# Designing a minibinder against human putative apolipoprotein(a)-like protein 2

The target is putative apolipoprotein(a)-like protein 2 from Homo sapiens.

Target sequence: GPSVQECYHSNGQSYRGTYFTTVTGRTCQAWSSMTPHQHSRTPEKYPNDGLISNYCRNPDCSAGPWCYTTDPNVRWEYCNLTRCSDDEGTVFVPLTVIPVPSLEDSFIQVA

Starting binder sequence: NENLAILKAKVKRFKKFVEENPKDFAPFKKEVNKFLKDMEKQIKKIEKMTSKEEIEKALFEAHYSYHTYDEEFMDAAKANVKKERAKKAAQ

A model of the two together, with the target as the first chain:
Amino acid sequence: GPSVQECYHSNGQSYRGTYFTTVTGRTCQAWSSMTPHQHSRTPEKYPNDGLISNYCRNPDCSAGPWCYTTDPNVRWEYCNLTRCSDDEGTVFVPLTVIPVPSLEDSFIQVA
Amino acid sequence: NENLAILKAKVKRFKKFVEENPKDFAPFKKEVNKFLKDMEKQIKKIEKMTSKEEIEKALFEAHYSYHTYDEEFMDAAKANVKKERAKKAAQ
């Protein structure tokens, strides 16, 4: 039968699957790569967010899993993933885990 | 709505961060103020919506705007700080 596309729960912050395609069909750029898009969402700066390969992730509490795209004209997009149909509903995300902007090379968690 | 609460927290923290670092954001003052005002307007508009579909779509778009801005202008601000520190150290 046809393969079932992966889904995510809540806002996808815990998603650790291997999907790598955006809502418009673009392929994700690897998180460790600066080509075509230079960026600050690197595995080094976000070591606990599963920024492996070019897999869709949500390291910054966005609305869903996303990635930088390999299209130099489109910096980033949400991934072509949907919330699981059996999602248990809205999951509370404590404000202390939401990254705070920093002028250093990394974000700061609020305690 | 969880995504709305997250967006509000992000915008509030970004606004405070800009206010605490006025010299670093001086080159971007007009753009930053416009962004913050637009984000606050979007949040207020979403708070008045009643359709789940409309709310979800508007939240995805608002988070997209925030994320794009955070990526582009935070990198520019960091570069400006690094440049000014290097200039000062050379004196």
């Amino acid at each position: 039968g046809p393969s079932v596309q992966e889904c995510y729960h809540s806002n996808g912050q815990s998603y650790r699957g291997t999907y790598f395609t955006t809502v418009t069909g673009r392929t994700c750029q690897a998180w460790s790569s600066m080509t075509p898009h230079q960026h600050s969402r690197t595995p080094e700066k976000y070591p606990n967010d599963g920024l492996i390969s070019n897999y869709c992730r949500n390291p910054d509490c966005s609305a869903g899993p996303w990635c930088y795209t390999t299209d130099p004209n489109v910096r980033w997009e949400y991934c072509n993933l949907t919330r699981c149909s059996d999602d248990e509903g809205t999951v509370f995300v404590p404000l202390t885990v939401i990254p705070v902007p920093s002028l250093e090379d990394s974000f700061i968690q609020v305690a | 709505n969880e995504n709305l609460a997250i967006l509000k927290a992000k915008v509030k923290r970004f606004k405070k961060f800009v206010e605490e670092n006025p010299k670093d954001f001086a080159p971007f003052k007009k753009e930053v103020n416009k962004f913050l005002k637009d984000m606050e307007k979007q949040i207020k508009k979403i708070e008045k919506m009643t359709s789940k579909e409309e709310i979800e779509k508007a939240l995805f778009e608002a988070h997209y705007s925030y994320h794009t801005y955070d990526e582009e202008f935070m990198d520019a601000a960091k570069a400006n700080v690094k440049k000014e520190r290097a200039k000062k150290a050379a004196q």

All structures and binding outcomes here are computed predictions, with no measurements behind them.

## Helix 4 and the start of helix 1

Round 1 introduces F60T/T68L/E71F in helix 4, and the variant ranks far lower than the start. Originally, binder F60 rests against target A63 and Y78, binder T68 hydrogen-bonds to target W76, and binder E71 forms salt bridges with target R41 and R75. The mutant cannot be placed reliably, plausibly because it gives up both packing and polar pairing. The start remains the running best.

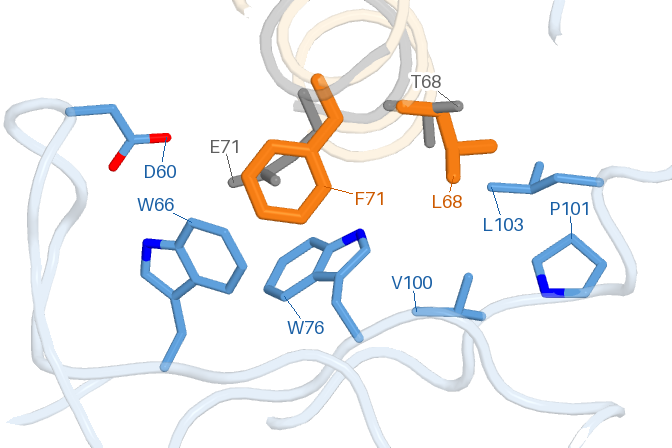
E71F and T68L near target W66 and W76, with the old binder overlaid on the new pose; old side chains are gray, new ones orange and target residues blue. Here and below, any dashes link polar atoms that lie close in one sampled model; only those that persist from model to model count as bonds in the text.

Round 2 tests E2A in helix 1, and the predicted effect is neutral. The glutamate lies against target V91 and hydrogen-bonds to the backbone of target V93, whereas alanine only grazes target T90 and V91. New contacts elsewhere, including a salt bridge from binder E56 to target R83, may compensate. The mutation is not kept.

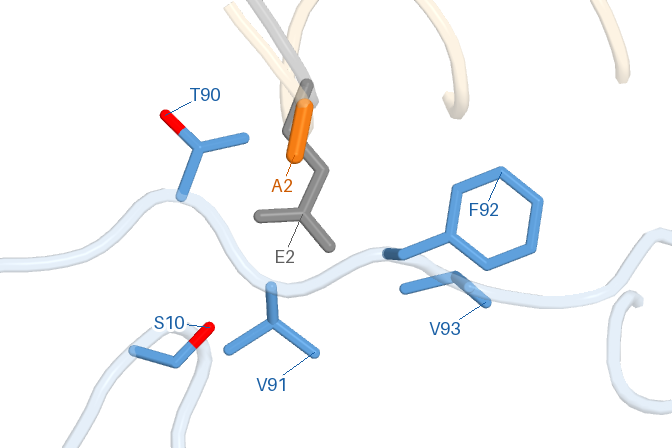
E2A beside target T90, V91 and V93.

In round 3, A9E/Y64R/T68D underperforms the running best in silico and is dropped. Binder A9, in helix 1, only brushes target L95 and I98, while binder Y64 and T68 both engage target W76. The new geometry is uncertain, but charged side chains may be poor neighbors for that largely nonpolar indole ring.

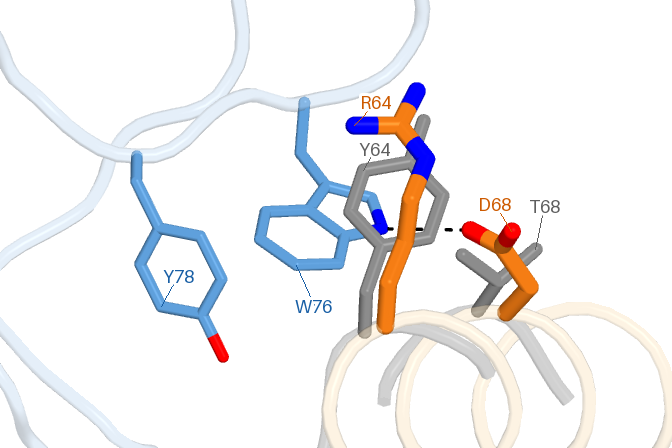
Y64R and T68D with target W76 and Y78.

Round 4 brings F60R/H63F/Y64K, which is predicted to destabilize the complex greatly. The original helix 4 residues cover target A63, W76 and Y78. No dependable pose emerges, and a reasonable inference is that flexible, charged arginine and lysine cannot replace the flat packing surfaces of aromatic rings. The running best stands.

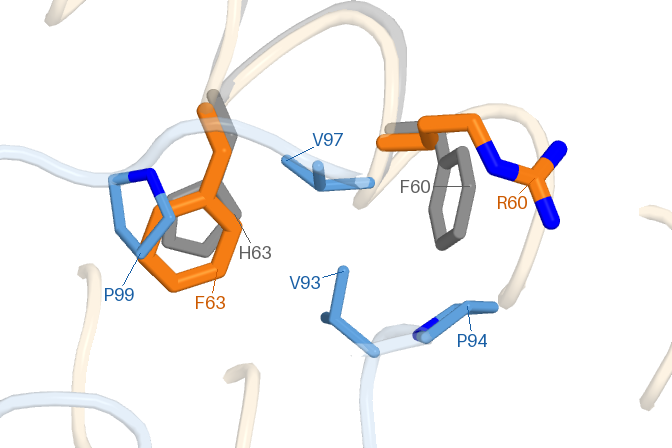
H63F and F60R with target V93, P94, V97 and P99, the old binder overlaid on the new pose.

For E2V/N3W/D70W in round 5, the predicted effect is strongly negative. Binder D70, in helix 4, gives up the charge that pairs with target R41, and valine cannot make the side-chain hydrogen bond of binder E2. Tryptophan may also crowd target N11, S62 and A63, which binder N3 only skims. Without a trustworthy structure the causes stay unresolved, and the set is discarded.

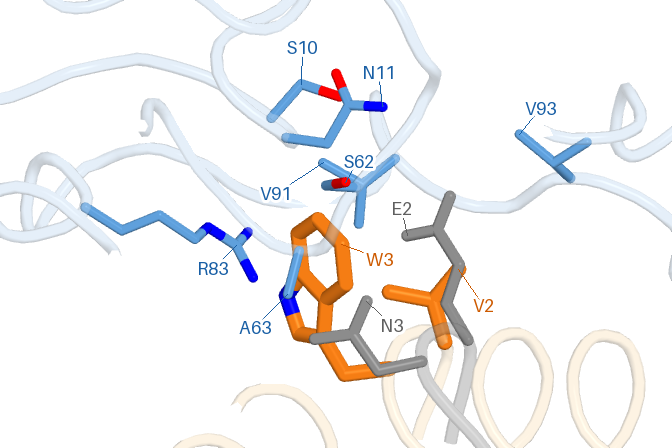
N3W and E2V near target N11, S62, A63 and V93.

## The contact with target D60 and the binder's C-terminal end

Round 6 combines I6V/F17H/H67M, which probably ranks lower and is not adopted. In helix 1, binder I6 meets target V93, and binder F17 lies along target P101, S102 and L103. In helix 4, binder H67 hydrogen-bonds to target D60 beside target W66 and W76. The mutant's placement is unclear, but reduced hydrophobic surface and a missing polar partner could both matter.

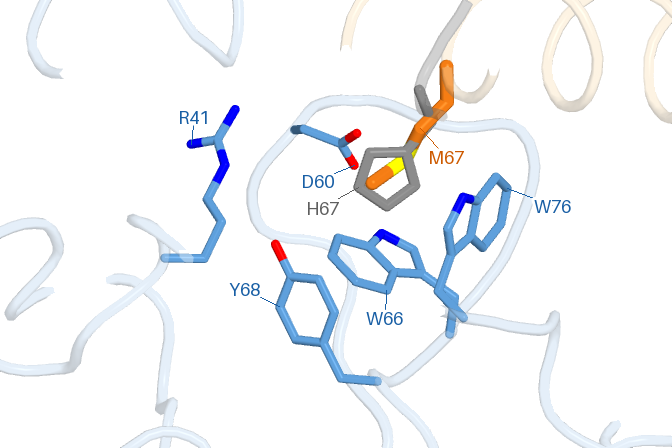
H67M among target D60, W66 and W76.

Round 7, N3W/Y64F/V81M, is predicted to diminish binding sharply. It again puts a bulky ring at binder position 3, removes the hydroxyl from binder Y64 beside target W76, and lengthens binder V81, which meets target L103 from late in helix 4. No credible pose shows which change is costly, and none is retained.

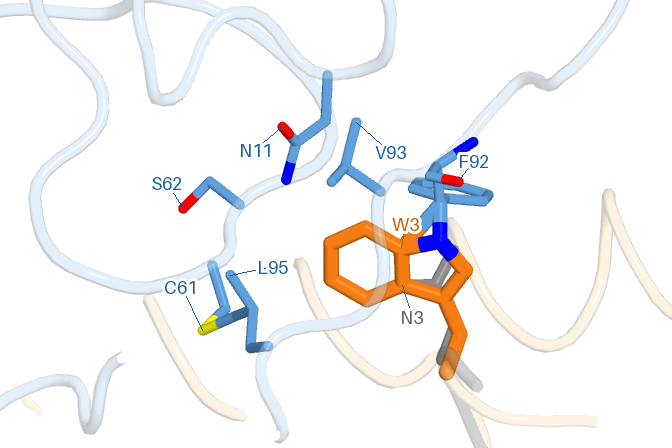
N3W near target N11, C61 and S62, with the old binder superimposed on the new pose.

With H63F/H67R/R85L, all in helix 4, round 8 outperforms the running best in silico. Binder R67 forms a salt bridge with target D60, where histidine made a hydrogen bond, and still lies against target W66 and W76. A long, positive side chain suits an acid flanked by aromatic rings, although the like charge of target R41 is close. Binder F63 touches target S62 as well as A63, and binder position 85 trades a faint contact with target E104 for one with V110.

The binder also shifts, and its T68 loses the hydrogen bond to target W76. The salt bridge is an attractive explanation, but this round isolates no mutation. All three pass into the new running best.

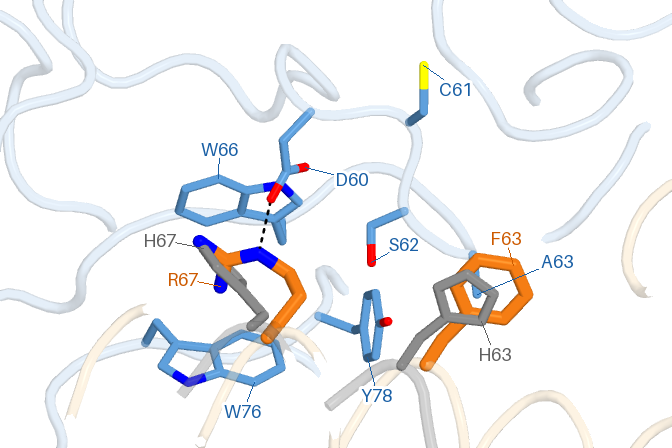
H67R and H63F with target D60, S62, A63, W66 and W76.

Round 9 makes K88A, leaving predicted binding essentially unchanged. Near the end of helix 4, neither lysine nor alanine holds a lasting contact with the target. The pose moves and peripheral contacts rearrange without evident benefit, so K88 stays.

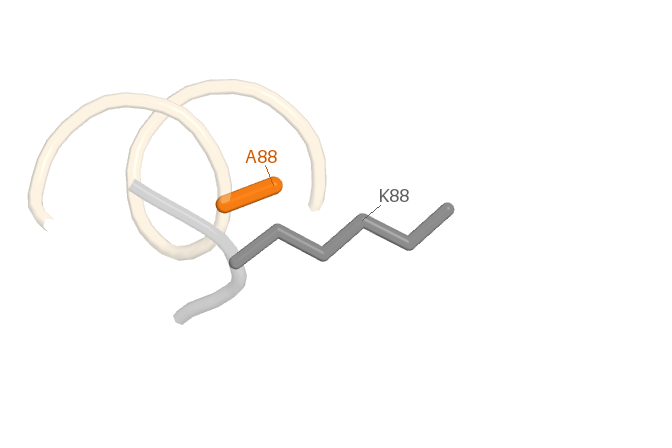
K88A with the old binder overlaid on the new pose and no target residue close enough to draw.

In round 10, R67Y alone ranks far lower. Tyrosine cannot reproduce the salt bridge to target D60, and the binder no longer has a well-defined placement. Since histidine is accommodated here, the trouble is probably a larger, rigid, uncharged ring that fits poorly by target W66 and W76. Arginine is retained.

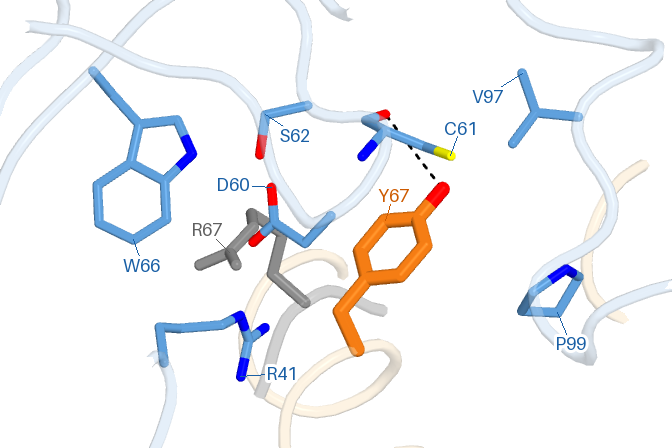
R67Y beside target R41, D60 and W66.

## Contacts around target A63

Round 11 applies F17L/F60D/F63Q and is predicted to destabilize the complex severely. In the running best, binder F17 contacts target E104, binder F60 meets target Y78, and binder F63 covers target S62 and A63. The variant has no reliable pose. Stripping these rings, and offering a carboxylate to target Y78, plausibly weakens packing. The running best is unchanged.

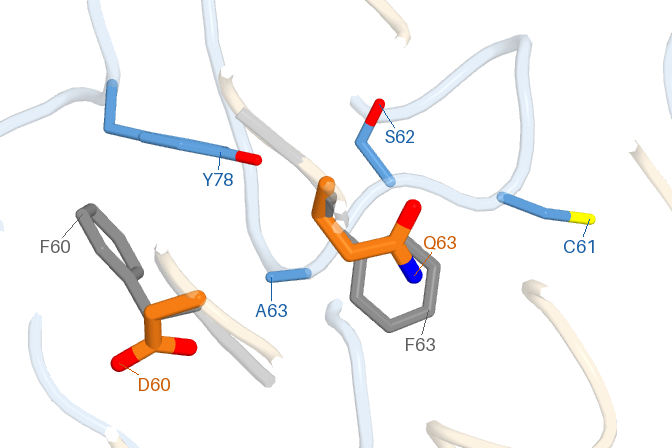
F63Q and F60D with target S62, A63 and Y78.

The predicted effect of A9E/F63H/V81A in round 12 is positive. Binder E9 now lies against target L95 and I98, which alanine hardly reached, presumably using the nonpolar stem of its side chain. The restored binder H63 keeps contact with target A63, and binder position 81 moves from target V110 to F107. Nearby in helix 1, binder E2 and I6 gain contacts along target V91 to V93. The credit cannot be divided, and the whole variant becomes the running best.

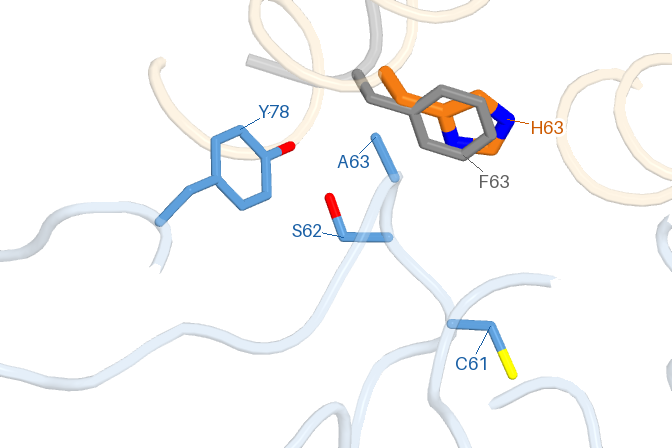
F63H near target C61, S62, A63 and Y78.

Round 13 tries E2L/H63W/M74Y, which underperforms by a wide margin in silico. Beforehand, binder E2 contacts target V91 and F92, binder H63 meets target A63, and binder M74 reaches from helix 4 to target L103. The larger rings might crowd the interface, but the modelled arrangement is too uncertain to tell. The set is rejected.

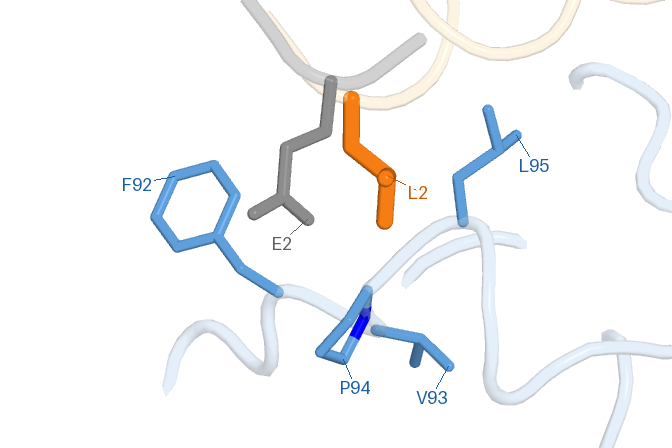
E2L near target F92, V93 and L95, with the old binder laid over the new pose.

Round 14 tests H63F by itself, and it ranks about level with the running best. Phenylalanine adds contact with target S62, while contacts elsewhere are both gained and lost. H63 stays. This suggests that the gains of rounds 8 and 12 owe more to their other mutations than to position 63.

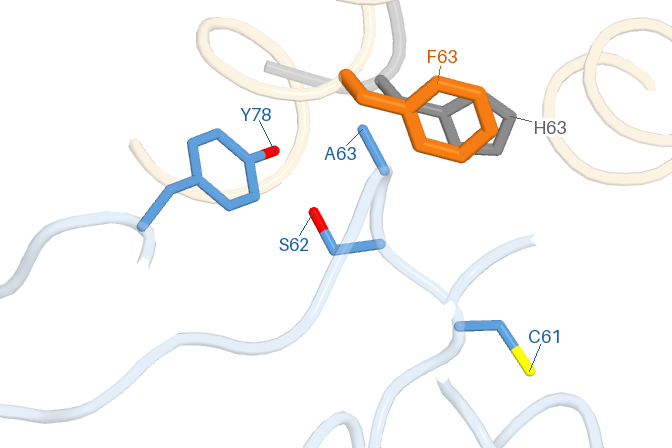
H63F beside target S62 and A63.

## The target's aromatic strands and V93 loop

In round 15, I6M/R67Y/T68D is predicted to diminish binding greatly. Binder I6 had rested against target V93 and I98, and binder T68 had only glanced off target W76. The new pose is unresolved, but R67Y again removes the salt bridge to target D60 and, judging from round 10, could be enough to explain the drop. Nothing carries forward.

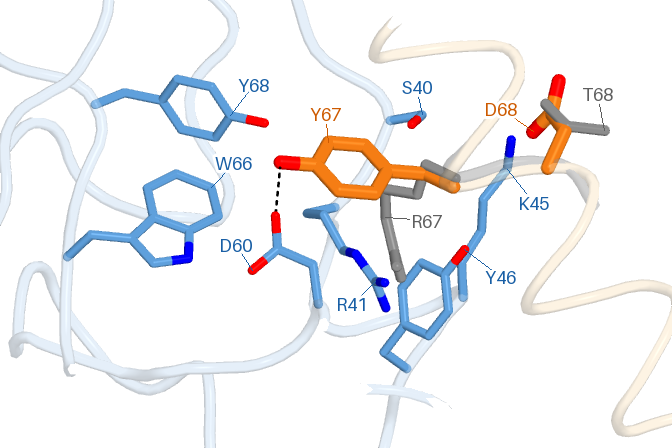
R67Y and T68D near target R41, D60 and W66, with the old binder superimposed on the new pose.

Round 16 places H63V/E71M/D75W along helix 4, with a strongly negative predicted effect. Binder E71 and D75 both form salt bridges with target R75, and E71 also hydrogen-bonds to target Y68. Hydrophobic replacements cannot pair with that charge, and valine offers a different shape to target A63. Lost charge pairing is a likely cause, though no firm structure confirms it. The running best holds.

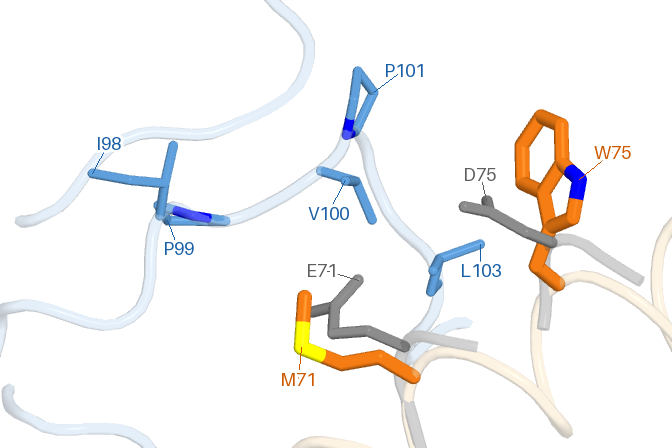
E71M and D75W near target I98, P101 and L103, the old binder overlaid on the new pose.

Round 17 makes E2L alone, which is predicted to boost binding substantially. The glutamate had contacted target V91 and F92, with a hydrogen bond to the F92 backbone. Leucine instead settles against target V93, a natural hydrophobic match. Binder N3 gains contact with target A63, binder K10 meets target C61, and binder Y64 hydrogen-bonds to the backbone of target W76, although some packing elsewhere is lost.

Leucine may supply a nonpolar reach that alanine lacked in round 2. The result also points to H63W, M74Y or their combination as the problem in round 13. This variant becomes the running best.

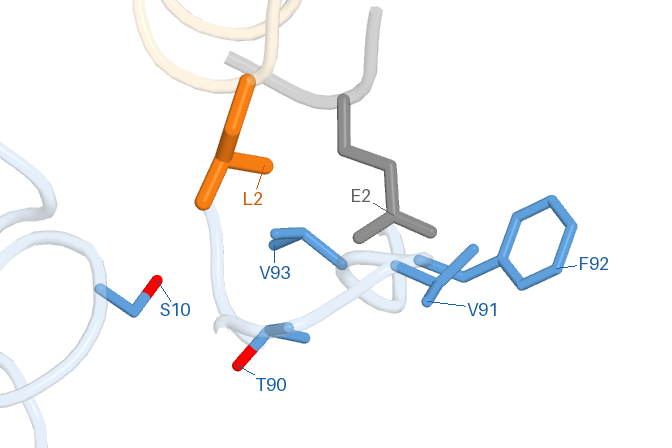
E2L with target V91, F92 and V93.

Round 18 returns to H63F, and the predicted effect is negligible. Either ring contacts target S62 and A63 in this background, so the site appears indifferent to the choice between them. Histidine remains.

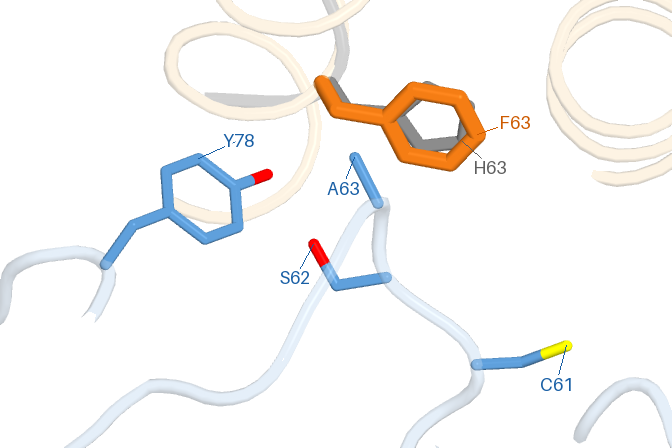
H63F with target C61, S62, A63 and Y78.

Round 19 substitutes Y64I, and the variant ranks far lower. Binder Y64 lies against target W76 and Y78, hydrogen-bonds to the W76 backbone, and uses its own backbone to bond with target Y78. With isoleucine, no convincing pose is found. A short, branched side chain probably supplies neither the broad ring surface nor the polar reach of tyrosine, which is kept.

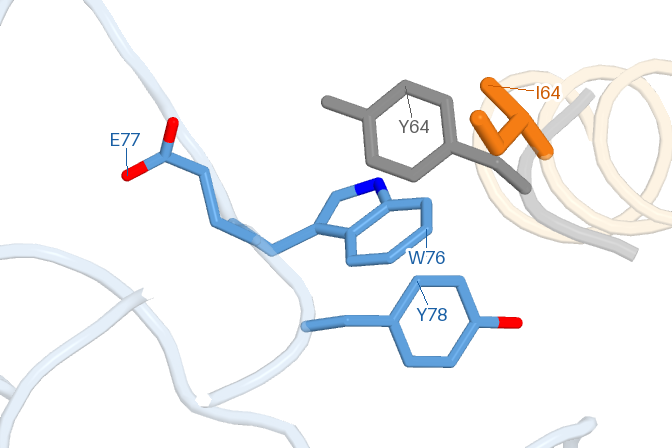
Y64I beside target W76, E77 and Y78.

## What the target wants from a binder

The best design overall is the round 17 variant, which carries E2L/A9E/H67R/V81A/R85L relative to the start. It ranks far higher than the starting binder, and its interface is predicted with confidence.

Final sequence: NLNLAILKEKVKRFKKFVEENPKDFAPFKKEVNKFLKDMEKQIKKIEKMTSKEEIEKALFEAHYSYRTYDEEFMDAAKANAKKELAKKAAQ

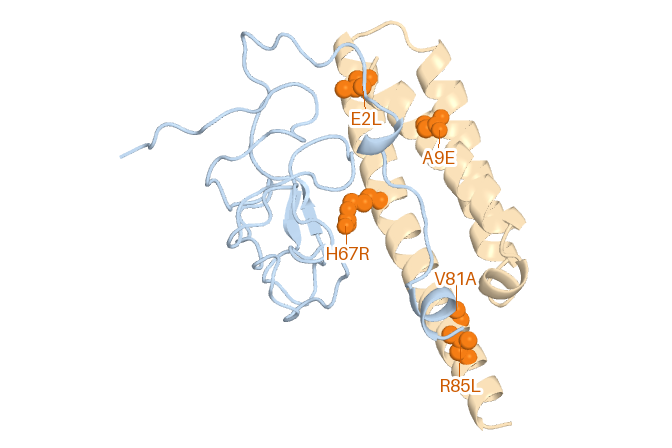
The whole final complex, with the target pale blue, the binder pale orange and side chains that differ from the start as orange spheres.

The predictions favor a helix 4 that combines aromatic packing with well-placed charges. Binder position 67 suits arginine, which pairs with target D60 beside target W66 and W76, and binder position 64 suits tyrosine against target W76 and Y78. Single mutations support both choices. An aromatic ring at binder position 60 and an acid at binder position 71, facing target Y68 and R75, also appear favored, although that evidence comes only from combined mutations.

On helix 1, the clearest predicted preference is leucine at position 2, against target V93. Binder E9, K10 and R13 lay long side chains against target I98, with K10 and R13 also bonding to the target backbone, while binder F17 covers target P101 to L103. E9, A81 and L85 arrive in favorable combinations, so their individual value is unknown.

Binder position 63 accepts histidine or phenylalanine, and position 88 accepts lysine or alanine. The predictions argue most directly against tyrosine at 67 and isoleucine at 64. Less directly, they discourage putting charges in place of the rings at 60 and 64, or hydrophobic residues in place of the helix 4 acids that face target R41 and R75.